An aspartate on a loop of the target, a rhodanese-related sulfurtransferase from Owenweeksia hongkongensis, stood out in this binding site: it met the starting nanobody with a salt bridge, hydrogen bonds and close packing all at once.

Target sequence: MFRLTKNKITLKIYNMKKLVYLMFPMLVFMASCGAQSTGDKDVTVAEAREMIKDDKVVIIDVRTPEEYEKGHLEGATLINFFGDDFDQKIAELPKDQEYLVYCHSGNRSGKAVKKMEEAGFTNTHNMTGGWSSWSAEVESKK

Starting nanobody: QVQLVESGGGLVQAGGSLRLSCAASGSTIYLFRMGWYRQAPGKQRELVAAINLLGEITYADSVKGRFTLSRDNAKNTVYLQMNSLKPEDTAVYYCNVNRGKDYWGQGTQVTVSS

Here is the predicted structure of the unmutated complex.
Amino acid sequence: MFRLTKNKITLKIYNMKKLVYLMFPMLVFMASCGAQSTGDKDVTVAEAREMIKDDKVVIIDVRTPEEYEKGHLEGATLINFFGDDFDQKIAELPKDQEYLVYCHSGNRSGKAVKKMEEAGFTNTHNMTGGWSSWSAEVESKK
Amino acid sequence: QVQLVESGGGLVQAGGSLRLSCAASGSTIYLFRMGWYRQAPGKQRELVAAINLLGEITYADSVKGRFTLSRDNAKNTVYLQMNSLKPEDTAVYYCNVNRGKDYWGQGTQVTVSS
């Protein structure tokens, strides 16, 4: 008969300690949220403008020669993604240099950055929106 | 900062030759567009020759076949060999690097006497 009272008290203490004990493990798992993206990521036109101000980024235009002649980012070097020599030209570049890669809309340059990463480049960025967004932003500032 | 030091200018008779040098400071400068511009009195600065990271060279039409641009990547130096010089080539010649923006040397005078 006297054991029933002890069981009820034990059950209450267990429930309160269980609640506190459950909160403690969640603090340990917050350390795994620091999954770092690799050094290569997509950038917006605004972010690309900031990168260019540092004057250390090499700018690669992966469009066609005809597109390049119509207008391109200041200081960009043309390496046509569809050219037969694309892989050869990329293979001769230093792989630890920072690159900003763009095309008309970001599609060709997304594929180009993927090829560069597979070739061991460690600091490449695709400019999303490409020349289309870059040139439209210049027009809107007028 | 990028620093550019030109040398090799001077006075020469028409038909003569000069070689300009531009030494650039900084690592990996050769990955950026480098070259030479010139400015005659009362005229705007104009492109003479430039070389890109792939070694592709652009010349102004007025100097094609007479001028040769070359680069030594180990020395961060570009050279402009100027042959068959004409009085019209008289100008201040400026070294240029385009690295996010244009960097300029102080210039070197080239004078071609007739």

Every structure and binding outcome here was a prediction from a modelled interface, and none was measured. Residues are numbered sequentially along each chain, not by an antibody scheme.

That aspartate, Asp55, was held by Arg99 and Tyr103 in the binder's CDR3, while nearby Asn98 hydrogen-bonded to target Glu74. Leu31 and Phe32 in CDR1 covered a largely nonpolar patch around target Val58. In CDR2, Leu53 and Leu54 rested against target Thr77, and Glu56 paired with target Lys89. This design was the first lead, and mutations were carried forward only when a variant was predicted to improve on the current lead.

The first variant, G100R in CDR3, left predicted binding about the same. Glycine had only grazed target Ile52 and Asp55, whereas arginine lay against both and hydrogen-bonded to the Ile52 backbone. The cost of ordering such a flexible side chain may have offset the new contacts.

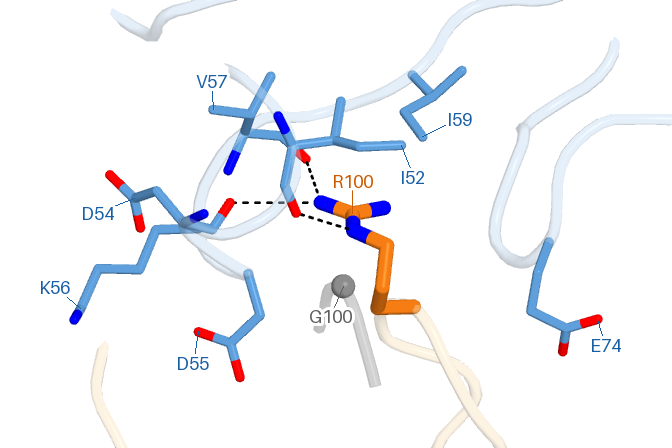
G100R near target Ile52 and Asp55, with the old side chain in gray, the new one in orange and target residues in blue. Here and below, any dashes link polar atoms that lie close in one sampled model; the text goes by what most predictions agree on, which may be fewer bonds.

L53I in CDR2 made no real difference to predicted binding. Isoleucine, the same size as leucine but branched closer to the backbone, sat against the same target residues, Thr77 and Leu93. Elsewhere, binder Leu31 lost touch with target Val58.

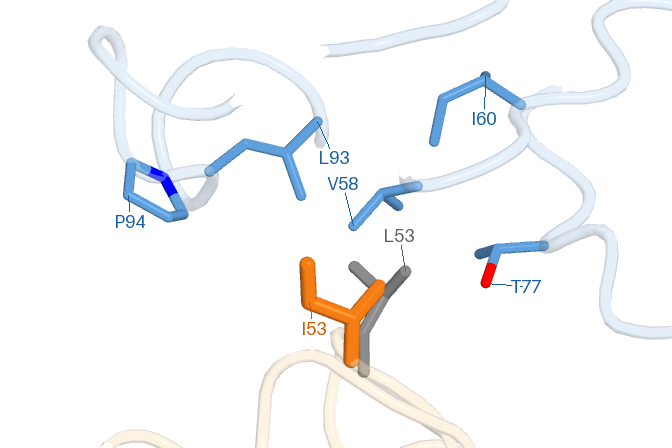
L53I beside target Thr77 and Leu93.

N52R, one position earlier, brought a large predicted loss. The small asparagine had just brushed target Thr77, and with arginine there the nanobody could not be placed reliably. Perhaps the spot had no room for a long, charged side chain.

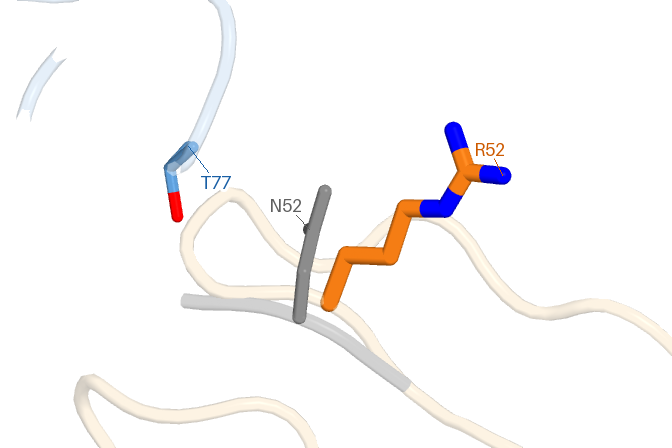
N52R next to target Thr77.

In CDR1, L31Y was predicted to bind worse. Leucine had nestled among target Val58, Pro94 and Gln97, but tyrosine kept only Pro94, suggesting that a flat ring fitted this hollow poorly. New packing between binder Tyr103 and target Asp55 did not compensate.

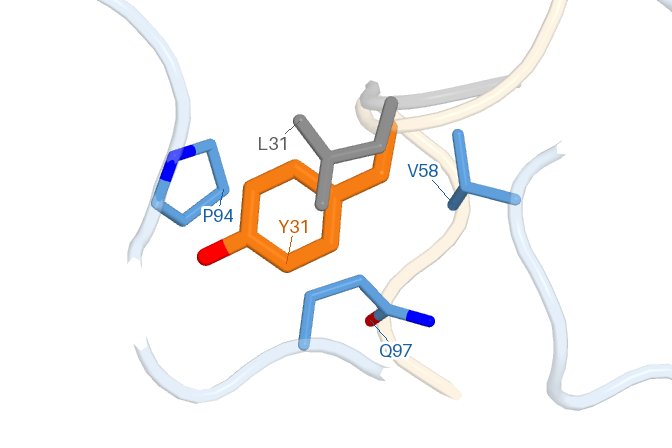
L31Y with target Val58, Pro94 and Gln97.

Y103V in CDR3 was predicted to bind about as well as the current lead. Valine gave up tyrosine's hydrogen bond to target Asp55 and found no lasting partner. That bond apparently mattered little, perhaps because binder Arg99 already engaged the aspartate.

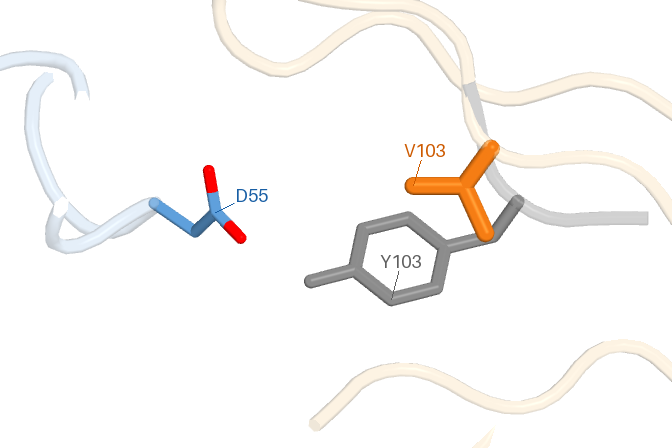
Y103V and target Asp55.

L31F was predicted to weaken binding sharply. Leucine's fit against target Val58, Pro94 and Gln97 gave way to a complex with no dependable arrangement. A ring again seemed unsuitable here, though the contacts did not explain why phenylalanine fared worse than tyrosine.

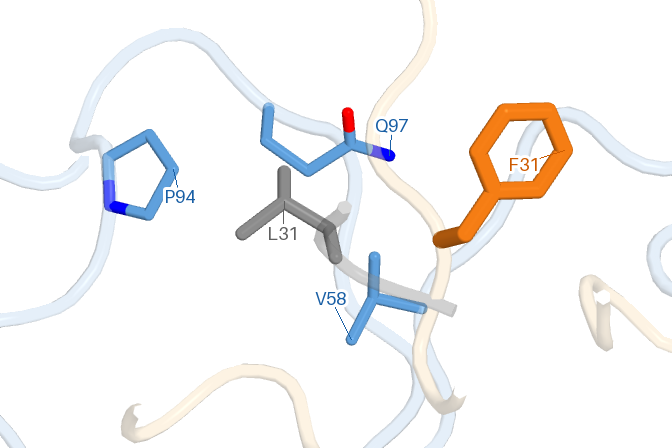
L31F among target Val58, Pro94 and Gln97.

With E56Y in CDR2, the nanobody was predicted to bind far more weakly. Glutamate had formed a salt bridge with Lys89 on a target helix, which a neutral tyrosine could not replace, and the binding mode became uncertain. Lost charge, added bulk or both could have been responsible.

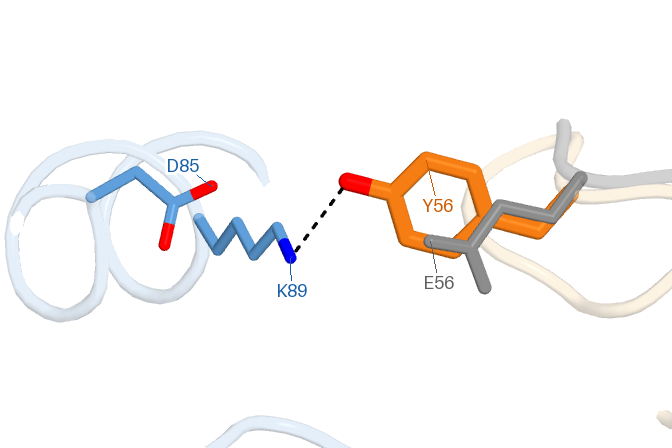
E56Y near target Asp85 and Lys89.

L31F/F32Y/N52D produced a large predicted loss. It altered both CDR1 residues lying on target Val58 and put an acid near target Thr77, and no trustworthy complex emerged. L31F alone had been similarly damaging, so the result said little about the other two mutations.

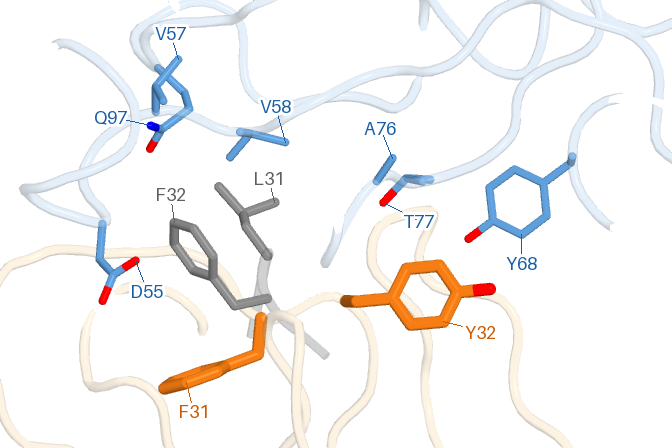
F32Y and L31F with target Val57, Val58 and Gln97.

Y103N left the binding prediction essentially unchanged. The shorter asparagine only skimmed target Asp55, where tyrosine had made a hydrogen bond. Like valine before it, this suggested that position 103 was a tolerant one.

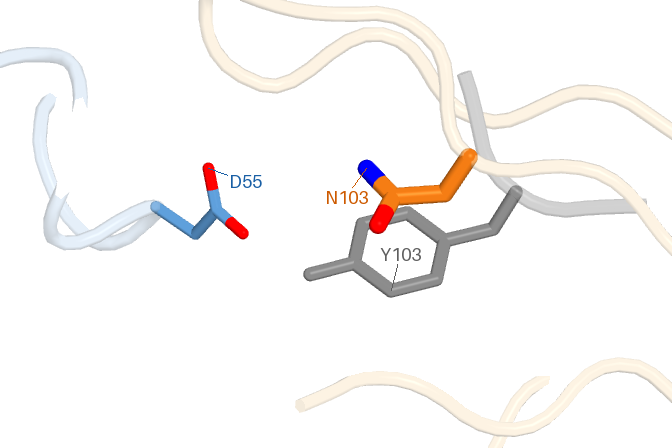
Y103N beside target Asp55.

F32P in CDR1 was predicted to weaken binding. Phenylalanine had covered target Val57 and Val58, while proline held on to nothing. The nanobody shifted, bringing its Tyr30 onto target Pro94 and pulling its Leu31 away from target Val58, Pro94 and Gln97. Besides removing the aromatic ring, proline may have bent the loop.

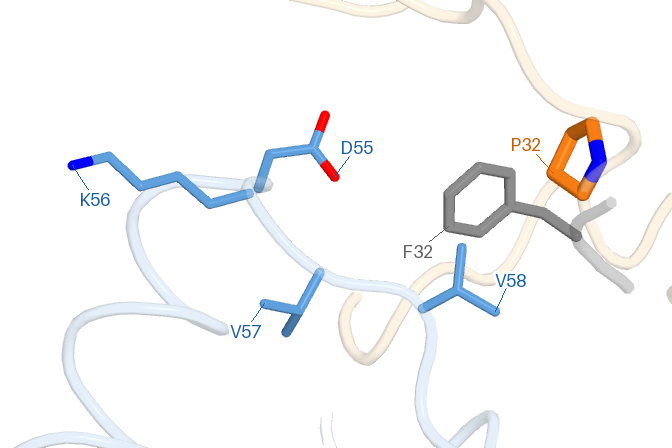
F32P alongside the target stretch from Asp55 to Val58.

L31D/L54E/R99D was predicted to bind far worse. Acids replaced the leucine on target Val58, the leucine on target Ile79 and the arginine paired with target Asp55, leaving no credible placement. Burying charges and facing one aspartate with another were both likely to be costly, but their effects could not be separated.

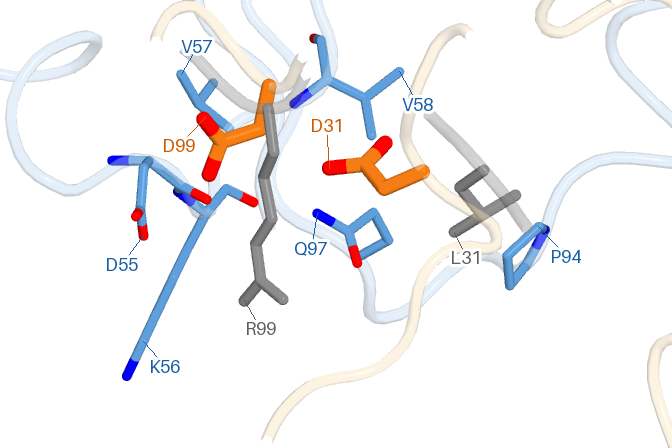
L31D and R99D, with the variant laid onto the earlier design's pose, near target Asp55, Val58 and Pro94.

G100Y gave a predicted gain and became the current lead. Where glycine had scarcely reached the target, tyrosine settled against Ile52 on a target helix. Arginine had reached Ile52 too, without benefit, so the advantage probably lay in covering that nonpolar side chain with a rigid, uncharged ring.

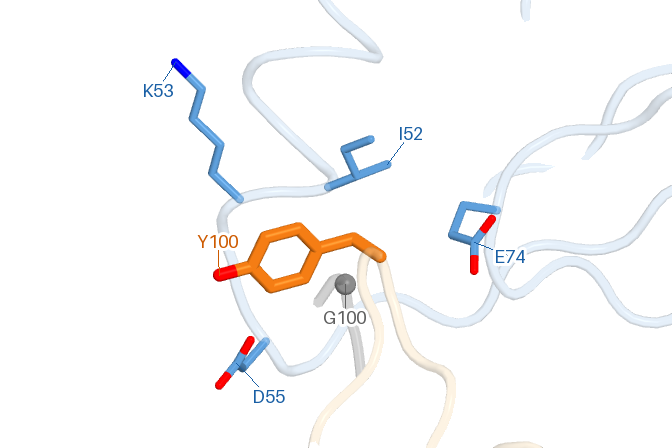
G100Y with target Ile52, Lys53 and Asp55.

Added to that lead, T28D/F32Y/L53I was predicted to bind more tightly, and all three mutations were kept. Asp28 lost threonine's faint contact with target Gln97, and Tyr32 traded packing on target Val57 and Val58 for a light touch on Asp55. Ile53 stayed on target Thr77 and Leu93. Binder Leu54 gained target Leu93, while binder Leu31 let go of Val58. These contacts offered no clear explanation for the gain.

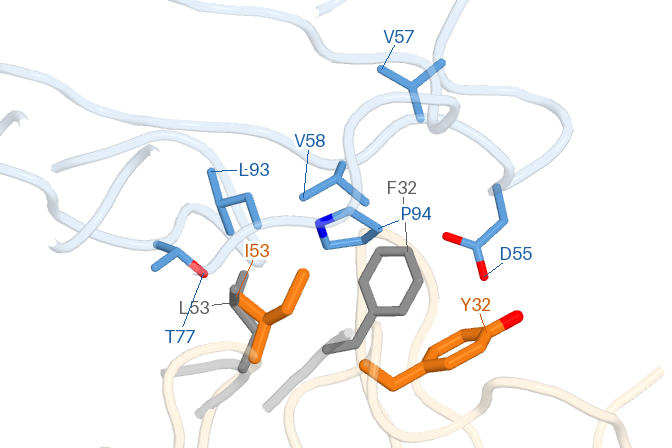
L53I and F32Y with target Val57, Val58, Thr77 and Leu93.

The reversal I53L led to a predicted loss, so isoleucine stayed. Both side chains lay on target Thr77 and Leu93. With leucine, binder Leu31 even regained target Val58 and binder Tyr32 hydrogen-bonded to the target Val57 backbone, so the contacts did not account for the loss. Since the swap had been neutral in the starting design, isoleucine's value seemed to depend on the other mutations.

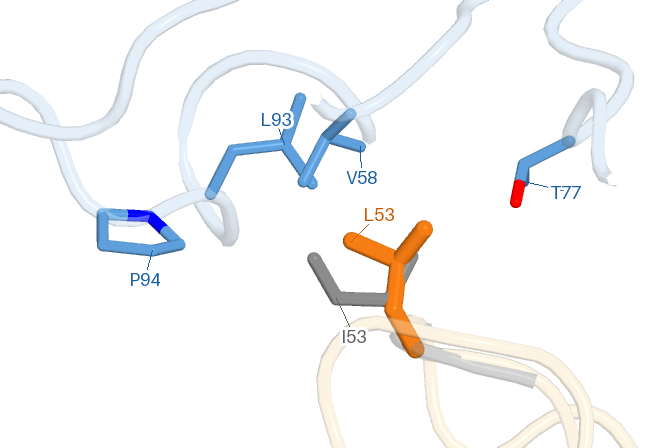
I53L against target Thr77 and Leu93.

Y30H/L31V/E56Q was predicted to weaken binding greatly. His30 lost tyrosine's marginal contact with target Pro94, and Val31 lost leucine's hold on Pro94 and Gln97. Neutral Gln56 merely brushed target Lys89 in place of the salt bridge, and binder Asn98 lost its hydrogen bond to target Glu74. With packing and charge pairing lost together, no single mutation could be blamed.

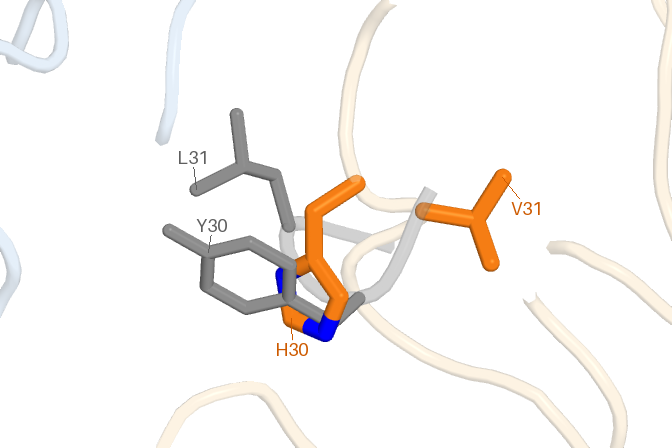
L31V and Y30H, with the old binder laid onto the new pose and no target residue close enough to draw.

I29S in CDR1 was predicted to strengthen binding and joined the current lead. Neither isoleucine nor serine made lasting contact with the target, yet binder Leu31 and Tyr32 both closed onto target Val58, while binder Leu54 left target Thr77. The effect was probably indirect, with the smaller residue letting CDR1 settle differently.

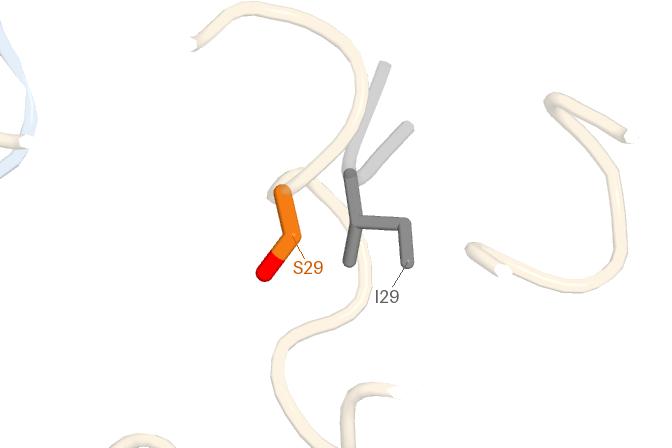
I29S, with no target residue near enough to be shown.

Y32M caused a large predicted loss. In the current lead, tyrosine lay on target Val58 and hydrogen-bonded to the Val57 backbone. Methionine did neither, and binder Asn98 also lost a hydrogen bond to the backbone of target Gly75. A flexible nonpolar chain was apparently no substitute for the ring.

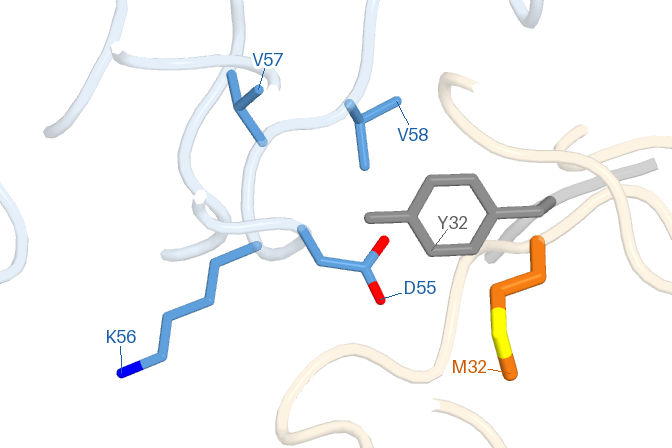
Y32M near target Val57 and Val58.

The best design overall carried T28D/I29S/F32Y/L53I/G100Y. It was predicted to bind far better than the starting nanobody, and its interface was modelled with confidence.

Final nanobody: QVQLVESGGGLVQAGGSLRLSCAASGSDSYLYRMGWYRQAPGKQRELVAAINILGEITYADSVKGRFTLSRDNAKNTVYLQMNSLKPEDTAVYYCNVNRYKDYWGQGTQVTVSS

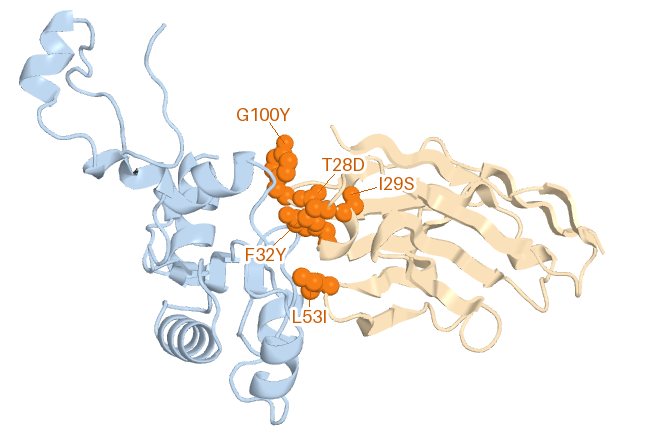
The whole final complex, with the target in pale blue, the binder in pale orange and the side chains that differ from the start as orange spheres.

Against this target, the predictions favored closely fitted nonpolar side chains flanked by complementary charges. In CDR1, that meant leucine at 31 for target Val58, Pro94 and Gln97, an aromatic ring at 32 for Val57 and Val58, and serine over isoleucine at 29. In CDR2, it meant Ile53 and Leu54 across target Thr77, Ile79 and Leu93, with glutamate at 56 facing Lys89. In CDR3, it meant tyrosine at 100 on target Ile52, while position 103 was forgiving. Binder Arg99 and Asn98 held target Asp55, Glu74 and Gly75 in the final model, although neither was mutated alone.

The predictions argued against rings at 31, proline or methionine at 32, arginine at 52, tyrosine at 56, and acids placed together at 31, 54 and 99.